Biochemist: A bulky tryptophan marks the site on our target, a putative T6SS immunity periplasmic lipoprotein from Rosenbergiella australiborealis.

The target reads: MRRSLLLLALTLLLVSCHLPRQYLLPLKVVVENNSLCFSLPPEVMNHHGALYYAGASISLREEEGWRVLWQSSLQPPLSVIPQKKCFDDAPINWRAGTYSLLVVSSTAEGKVRHRFEKTFTLTQDRTGHLAL

The 76-residue starting minibinder reads: GNITVSEFRRFLREAREDGDKLREVQFEKEPDTVNIFLFMEDAEGRNFVYEVEAPLSDADAIIKLINEFKKEQAQQ

This is the structural model for those sequences.
Amino acid sequence: MRRSLLLLALTLLLVSCHLPRQYLLPLKVVVENNSLCFSLPPEVMNHHGALYYAGASISLREEEGWRVLWQSSLQPPLSVIPQKKCFDDAPINWRAGTYSLLVVSSTAEGKVRHRFEKTFTLTQDRTGHLAL
Amino acid sequence: GNITVSEFRRFLREAREDGDKLREVQFEKEPDTVNIFLFMEDAEGRNFVYEVEAPLSDADAIIKLINEFKKEQAQQ
């Protein structure tokens, strides 16, 4: 009987209540034509054929934390994530500061999600040109 | 599966002891549950997320615990 309780206790320890850390995948950001653009790692893109937006947001670093400046729509049908996406048509007033871009992707069937993130710092000169 | 309020409290204590820092929280509301995404930074500065599901009836208690975690984090 005590050996059965020990096996049950060991089984409960093996079924940990700790939540797994799901590390964010890197994404790449660049400035092109004075717009911020991003791309996902090509190996993830190539492996799945197509990935769809399941969420995206841009946040600005402030003294108390992060403030969300922009979020994508989650209304179906979800849009395909292009190999490169530029925010030249988004209502974002880019200025000097530290930002975080989060992209959540889903496969066509919605069964597999990946989360990508990049924290980056923009500078801006007196003529309005953005730089990383 | 759903996390209980007491399990979530213990989880947050363990996350703090591990040096996890909270950056952002996102919620997805469903008919009976709430999905909670805790965007975190580990002690080495690496970004990760904890994904948690709880009964919708527990949302206020969960939010209170998250706010307590933020306050404790700011004091360190």

Structural biologist: The structures are models, and every effect on binding is computed from them rather than measured. Each round makes swaps in the parent, the best binder so far.

Biochemist: What's the effect of F11D, R23E and F39A on binding?

Structural biologist: Negative, and strongly so in the prediction. In the parent, F11 and F39 rest on target L19 and L102, while R23 lies against target W66 and pairs with E117. The variant has no reliable placement. Lost hydrophobic cover and a reversed charge could both contribute.

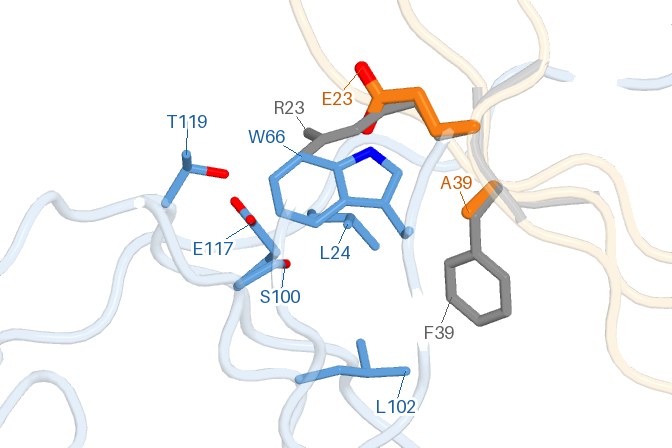
R23E and F39A overlaid on the parent's pose near target W66, L102 and E117, with old side chains gray, new ones orange and target residues blue. In every panel, a dashed line is a polar contact in that particular model; the text counts only contacts that most of the models share.

Biochemist: Is binding lost with Y50F?

Structural biologist: Yes, predicted binding declines sharply. Y50, on the binder's third strand, lies against target L19, P20 and R21 and hydrogen-bonds to that arginine. Only a hydroxyl is removed, but the variant's pose is too uncertain to show why that costs so much here.

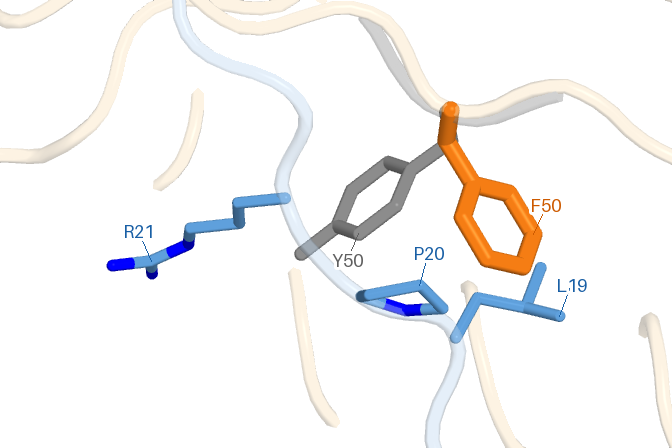
Y50F overlaid on the parent's pose beside target L19, P20 and R21.

Biochemist: Give me a call on R10K with F39S: keep, cut, or indifferent?

Structural biologist: Cut; modelled binding worsens greatly, with no dependable pose. The parent's helix residue R10 touches target C17, and F39, on its second strand, covers target L102. A small polar serine probably covers leucine poorly, though the lysine may share the blame.

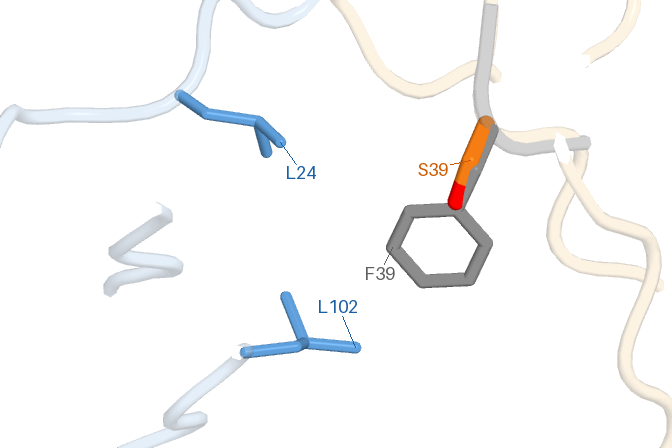
F39S overlaid on the parent's pose near target L24 and L102.

Biochemist: Would E24Q be a step backward?

Structural biologist: No, the prediction is more like standing still. E24, on the binder's first strand, leans on target V68, whereas glutamine finds no steady partner. That contact seems to matter little, and the parent stays.

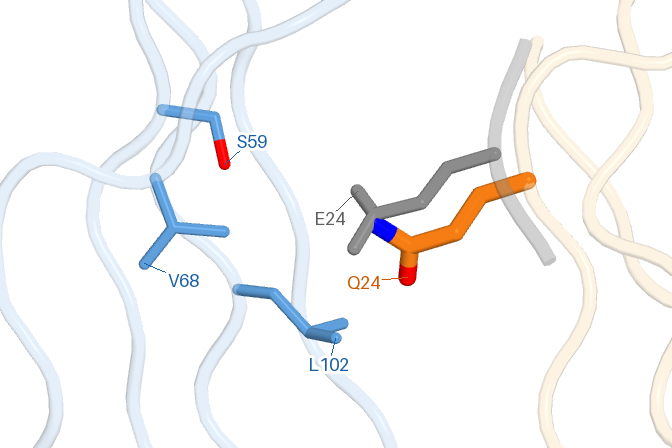
E24Q near target S59, V68 and L102.

Biochemist: If we introduce E14L, D20Y and D42N, should we expect improvement?

Structural biologist: No, expect a steep decline. The parent's E14 and D42 hydrogen-bond to target H18 and Y23, and its D20 forms a salt bridge with target R21. Removing negative charge near that arginine may hurt, but no trustworthy pose emerges to confirm it.

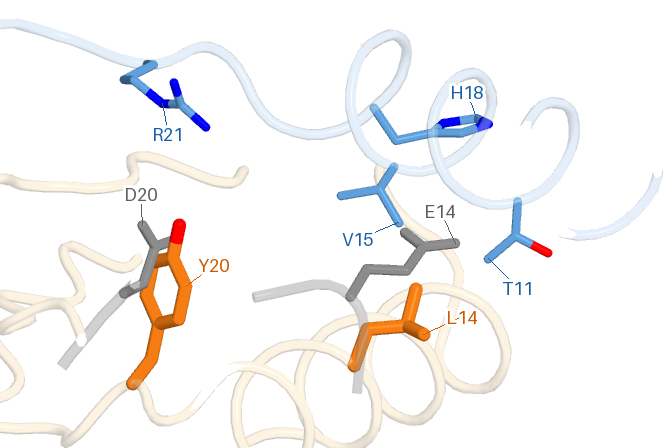
E14L and D20Y near target H18 and R21.

Biochemist: What does F48Q do to binding?

Structural biologist: Harm, by a large predicted margin. Binder F48 nestles against target R21 and Y23, and with glutamine the model cannot settle on a placement. This swap stands alone, so the aromatic ring is probably important there.

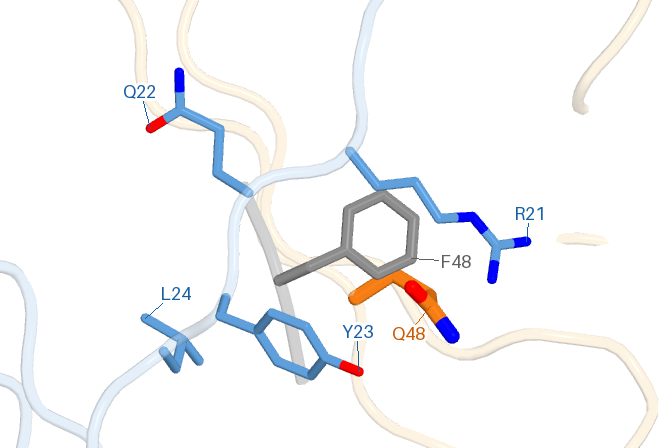
F48Q beside target R21, Q22, Y23 and L24.

Biochemist: Do we lose binding with E14R, F39Y and D42E?

Structural biologist: No, a gain is predicted, and this becomes the parent. Binder Y39 still covers target L102, adds contact with L24 and R115, and hydrogen-bonds to R115. The longer binder E42 keeps the bond to target Y23 and reaches R21 for a salt bridge. Binder R14 touches target H18 without the old hydrogen bond. Elsewhere, binder E51 gains a bond to target Q22, and binder V49 loses touch with target R115. Positions 39 and 42 look the likeliest contributors, but neither is isolated.

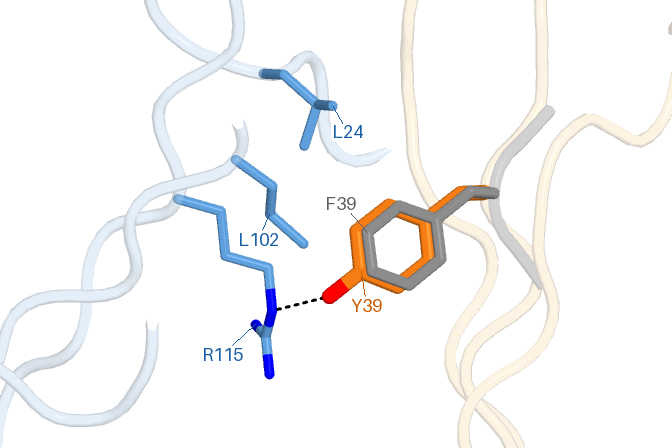
F39Y among target L24, L102 and R115.

Biochemist: Keep, cut, or indifferent on R23M, F37K and E51A?

Structural biologist: Cut; computed binding is far worse and the pose unresolved. Methionine cannot reproduce binder R23's salt bridge to target E117 or its bond to T119. Lysine puts a positive charge where binder F37 meets target R115, and alanine cannot bond to target Q22 as E51 does. Any of these might be responsible.

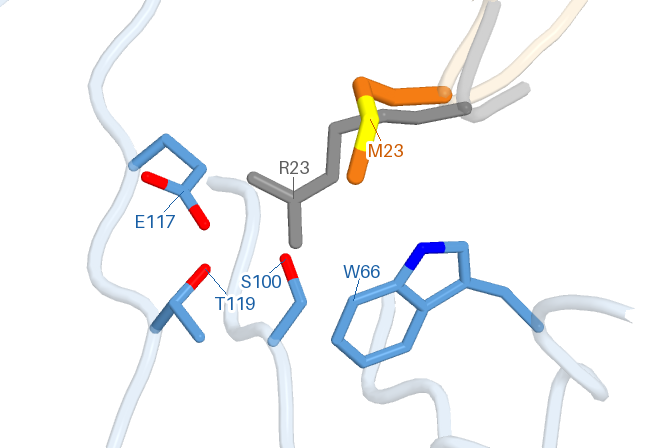
R23M overlaid on the parent's pose near target W66, E117 and T119.

Biochemist: Would R23I with N47D set this binder back?

Structural biologist: Yes, predicted binding worsens severely, leaving no credible placement. Binder R23 and N47 both make polar contacts with target E117. The swaps remove that glutamate's positive partner and put another acid beside it, which plausibly repels it.

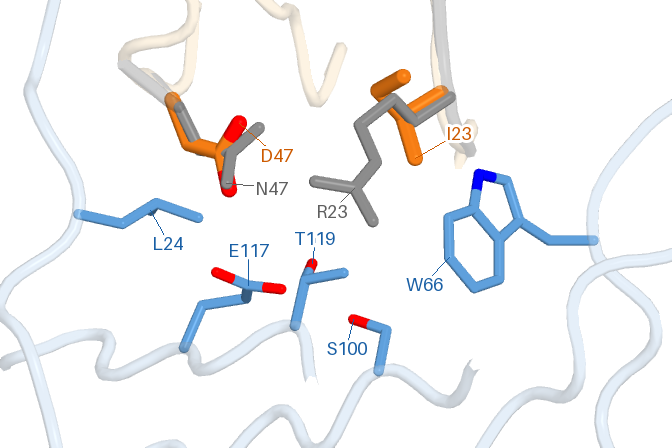
N47D and R23I overlaid on the parent's pose near target L24, W66 and E117.

Biochemist: Should we expect E24Q with Y50F to improve the binder?

Structural biologist: Yes, improvement is expected, and both carry forward. Binder E24 only grazes the target, whereas Q24 hydrogen-bonds to target S57. Binder F50 keeps the packing on target L19, P20 and R21 but gives up the bond to R21, which gains a salt bridge from binder D18. Singly, in the starting design, these swaps are neutral and very damaging respectively. Perhaps the hydroxyl becomes dispensable once binder E42 also holds that arginine.

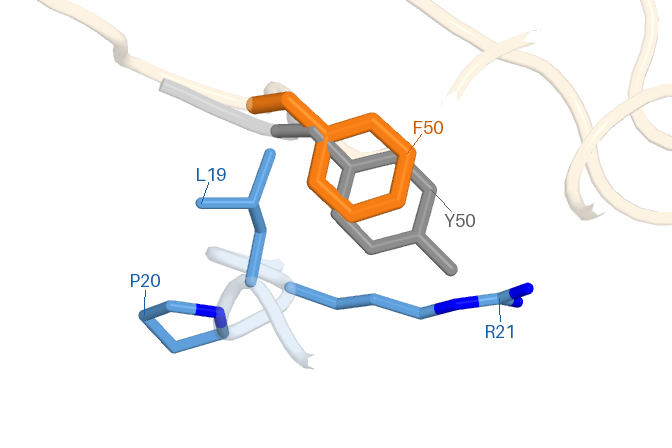
Y50F against target L19, P20 and R21.

Biochemist: What's the effect of R23F with V49L?

Structural biologist: Heavily negative, as modelled. Binder F23 still meets target W66 but loses the polar links to S100, E117 and T119. Binder L49 keeps its backbone bond to target Q22 but leaves L24 and R115, and binder N47 loses its backbone bond to target L24. Leucine may disturb the strand pairing, though the swaps cannot be separated. New salt bridges to target R115 and R61 don't compensate.

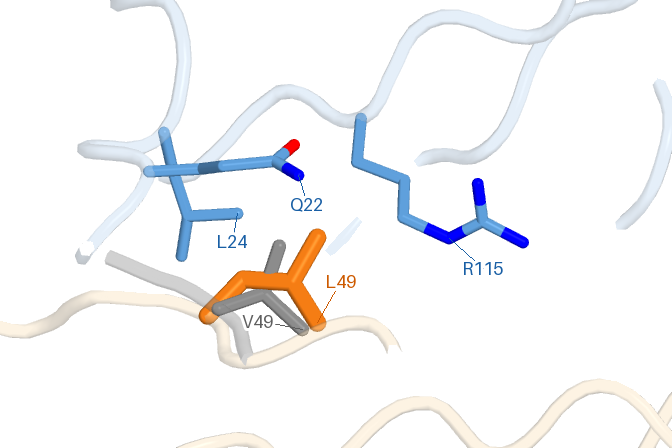
V49L near target Q22, L24 and R115.

Biochemist: Is binding lost with N47V?

Structural biologist: No, predicted binding rises, giving a new parent. Binder V47 keeps the backbone bond and packing with target L24, and rests against target E117 instead of hydrogen-bonding to it. Valine favors strands and suits a leucine neighbor, which may explain the gain.

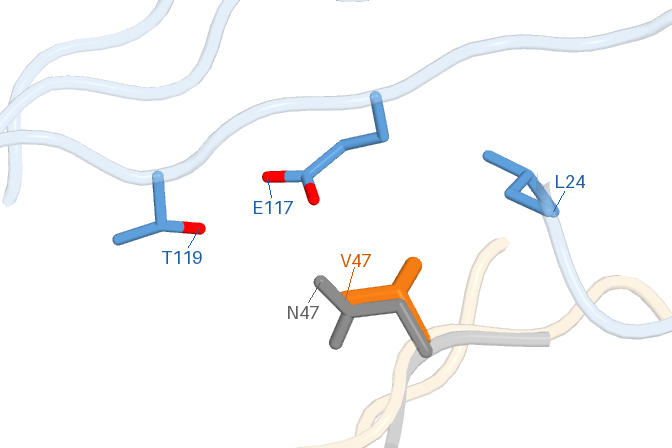
N47V beside target L24, E117 and T119.

Biochemist: What's your call on I3Q, R23K and E42L?

Structural biologist: Cut; expected binding falls a long way, and the placement is uncertain. Binder I3 merely brushes target L19. Lysine keeps R23's charge but lacks the branched head that links target S100, E117 and T119, while leucine cannot make E42's polar contacts with target R21 and Y23. I suspect those two.

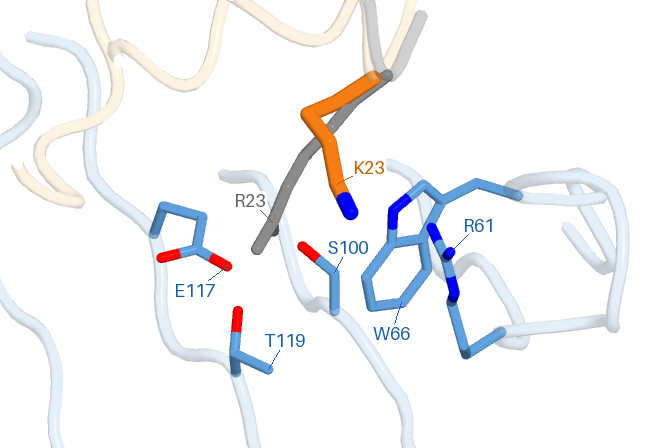
R23K overlaid on the parent's pose near target W66, S100, E117 and T119.

Biochemist: Are E42I and E51T a step backward?

Structural biologist: Yes, a large one in the prediction, with no convincing pose. Binder E51 only skims target Q22 and R115 in this parent, so losing binder E42's salt bridge to target R21 and bond to Y23 seems the likelier cause.

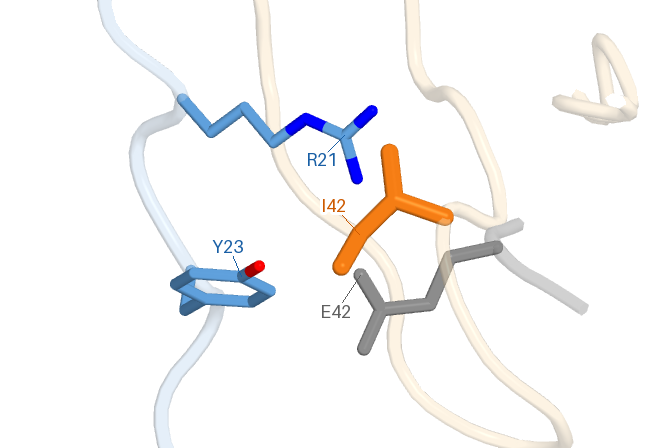
E42I overlaid on the parent's pose beside target R21 and Y23.

Biochemist: With F11K, R14K and E41P, should we expect a better binder?

Structural biologist: No, expect a much poorer one. Binder R14 has no stable contact, and E41 hardly reaches target W66. However, F11K puts a charge by hydrophobic target L19, and proline could distort the binder's second strand. Without a reliable pose, both remain guesses.

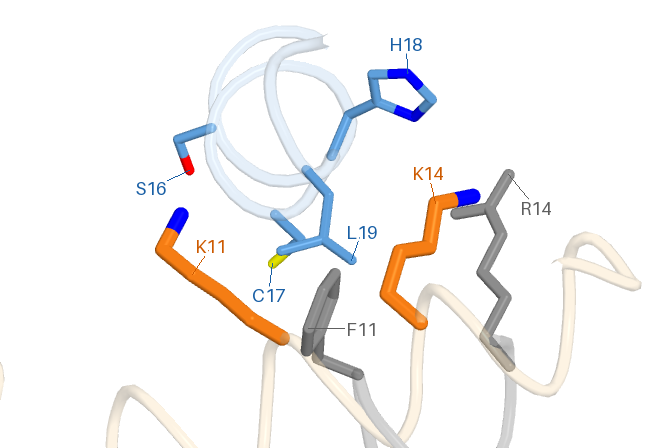
F11K and R14K near target C17, H18 and L19.

Biochemist: And the effect of R23M with F37N?

Structural biologist: Negative; predicted binding drops, though less drastically. Binder M23 stays on target W66 but loses S100, E117 and T119. Binder N37 trades packing on target R115 for a hydrogen bond, and binder E51 gains a salt bridge there. These apparently fail to repay the losses.

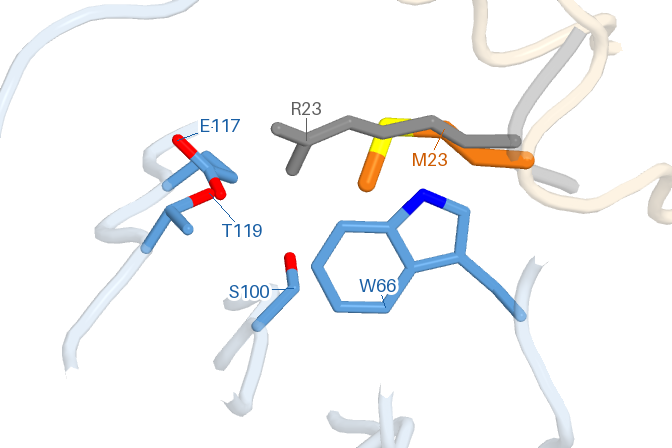
R23M near target W66, S100, E117 and T119.

Biochemist: Which design comes out best overall?

Structural biologist: The one carrying E14R, E24Q, F39Y, D42E, N47V and Y50F. It is predicted to bind far better than the start, with a confidently modelled interface.

Its sequence is: GNITVSEFRRFLRRAREDGDKLRQVQFEKEPDTVNIFLYMEEAEGRVFVFEVEAPLSDADAIIKLINEFKKEQAQQ

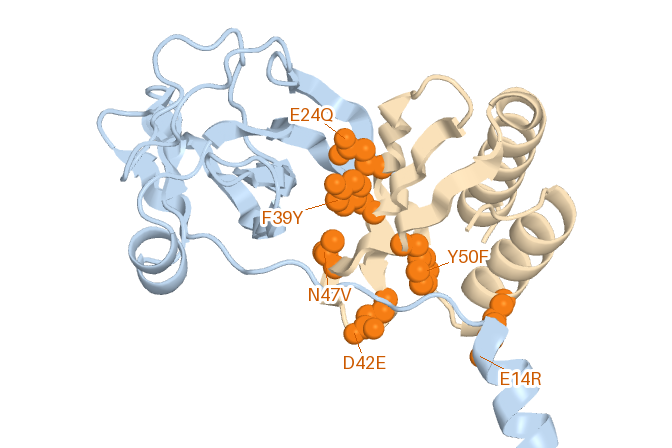
The whole final complex, with the target pale blue, the binder pale orange and side chains that differ from the start as orange spheres.

Biochemist: So what does this target want from a binder?

Structural biologist: The predictions favor a strand that pairs with the backbone of target Q22 and L24, with valines at binder positions 47 and 49. They favor aromatic rings at binder 11, 48 and 50 over the target loop from L19 to Y23, phenylalanine at 37 against target R115, and tyrosine at 39 across target L24, L102 and R115.

Around that core, the best model has acids at binder 18, 20 and 42 facing target R21, glutamine at 24 by target S57, and arginine at 23 lying on target W66 while bonding to S100, E117 and T119. Every variant replacing that arginine fares worse, though always alongside other swaps.

The predictions argue against trading the aromatics for small or strongly polar residues, stripping acids from around target R21, or placing acids beside target E117. They also suggest judging each swap in context, since one that fails alone can belong to a better design.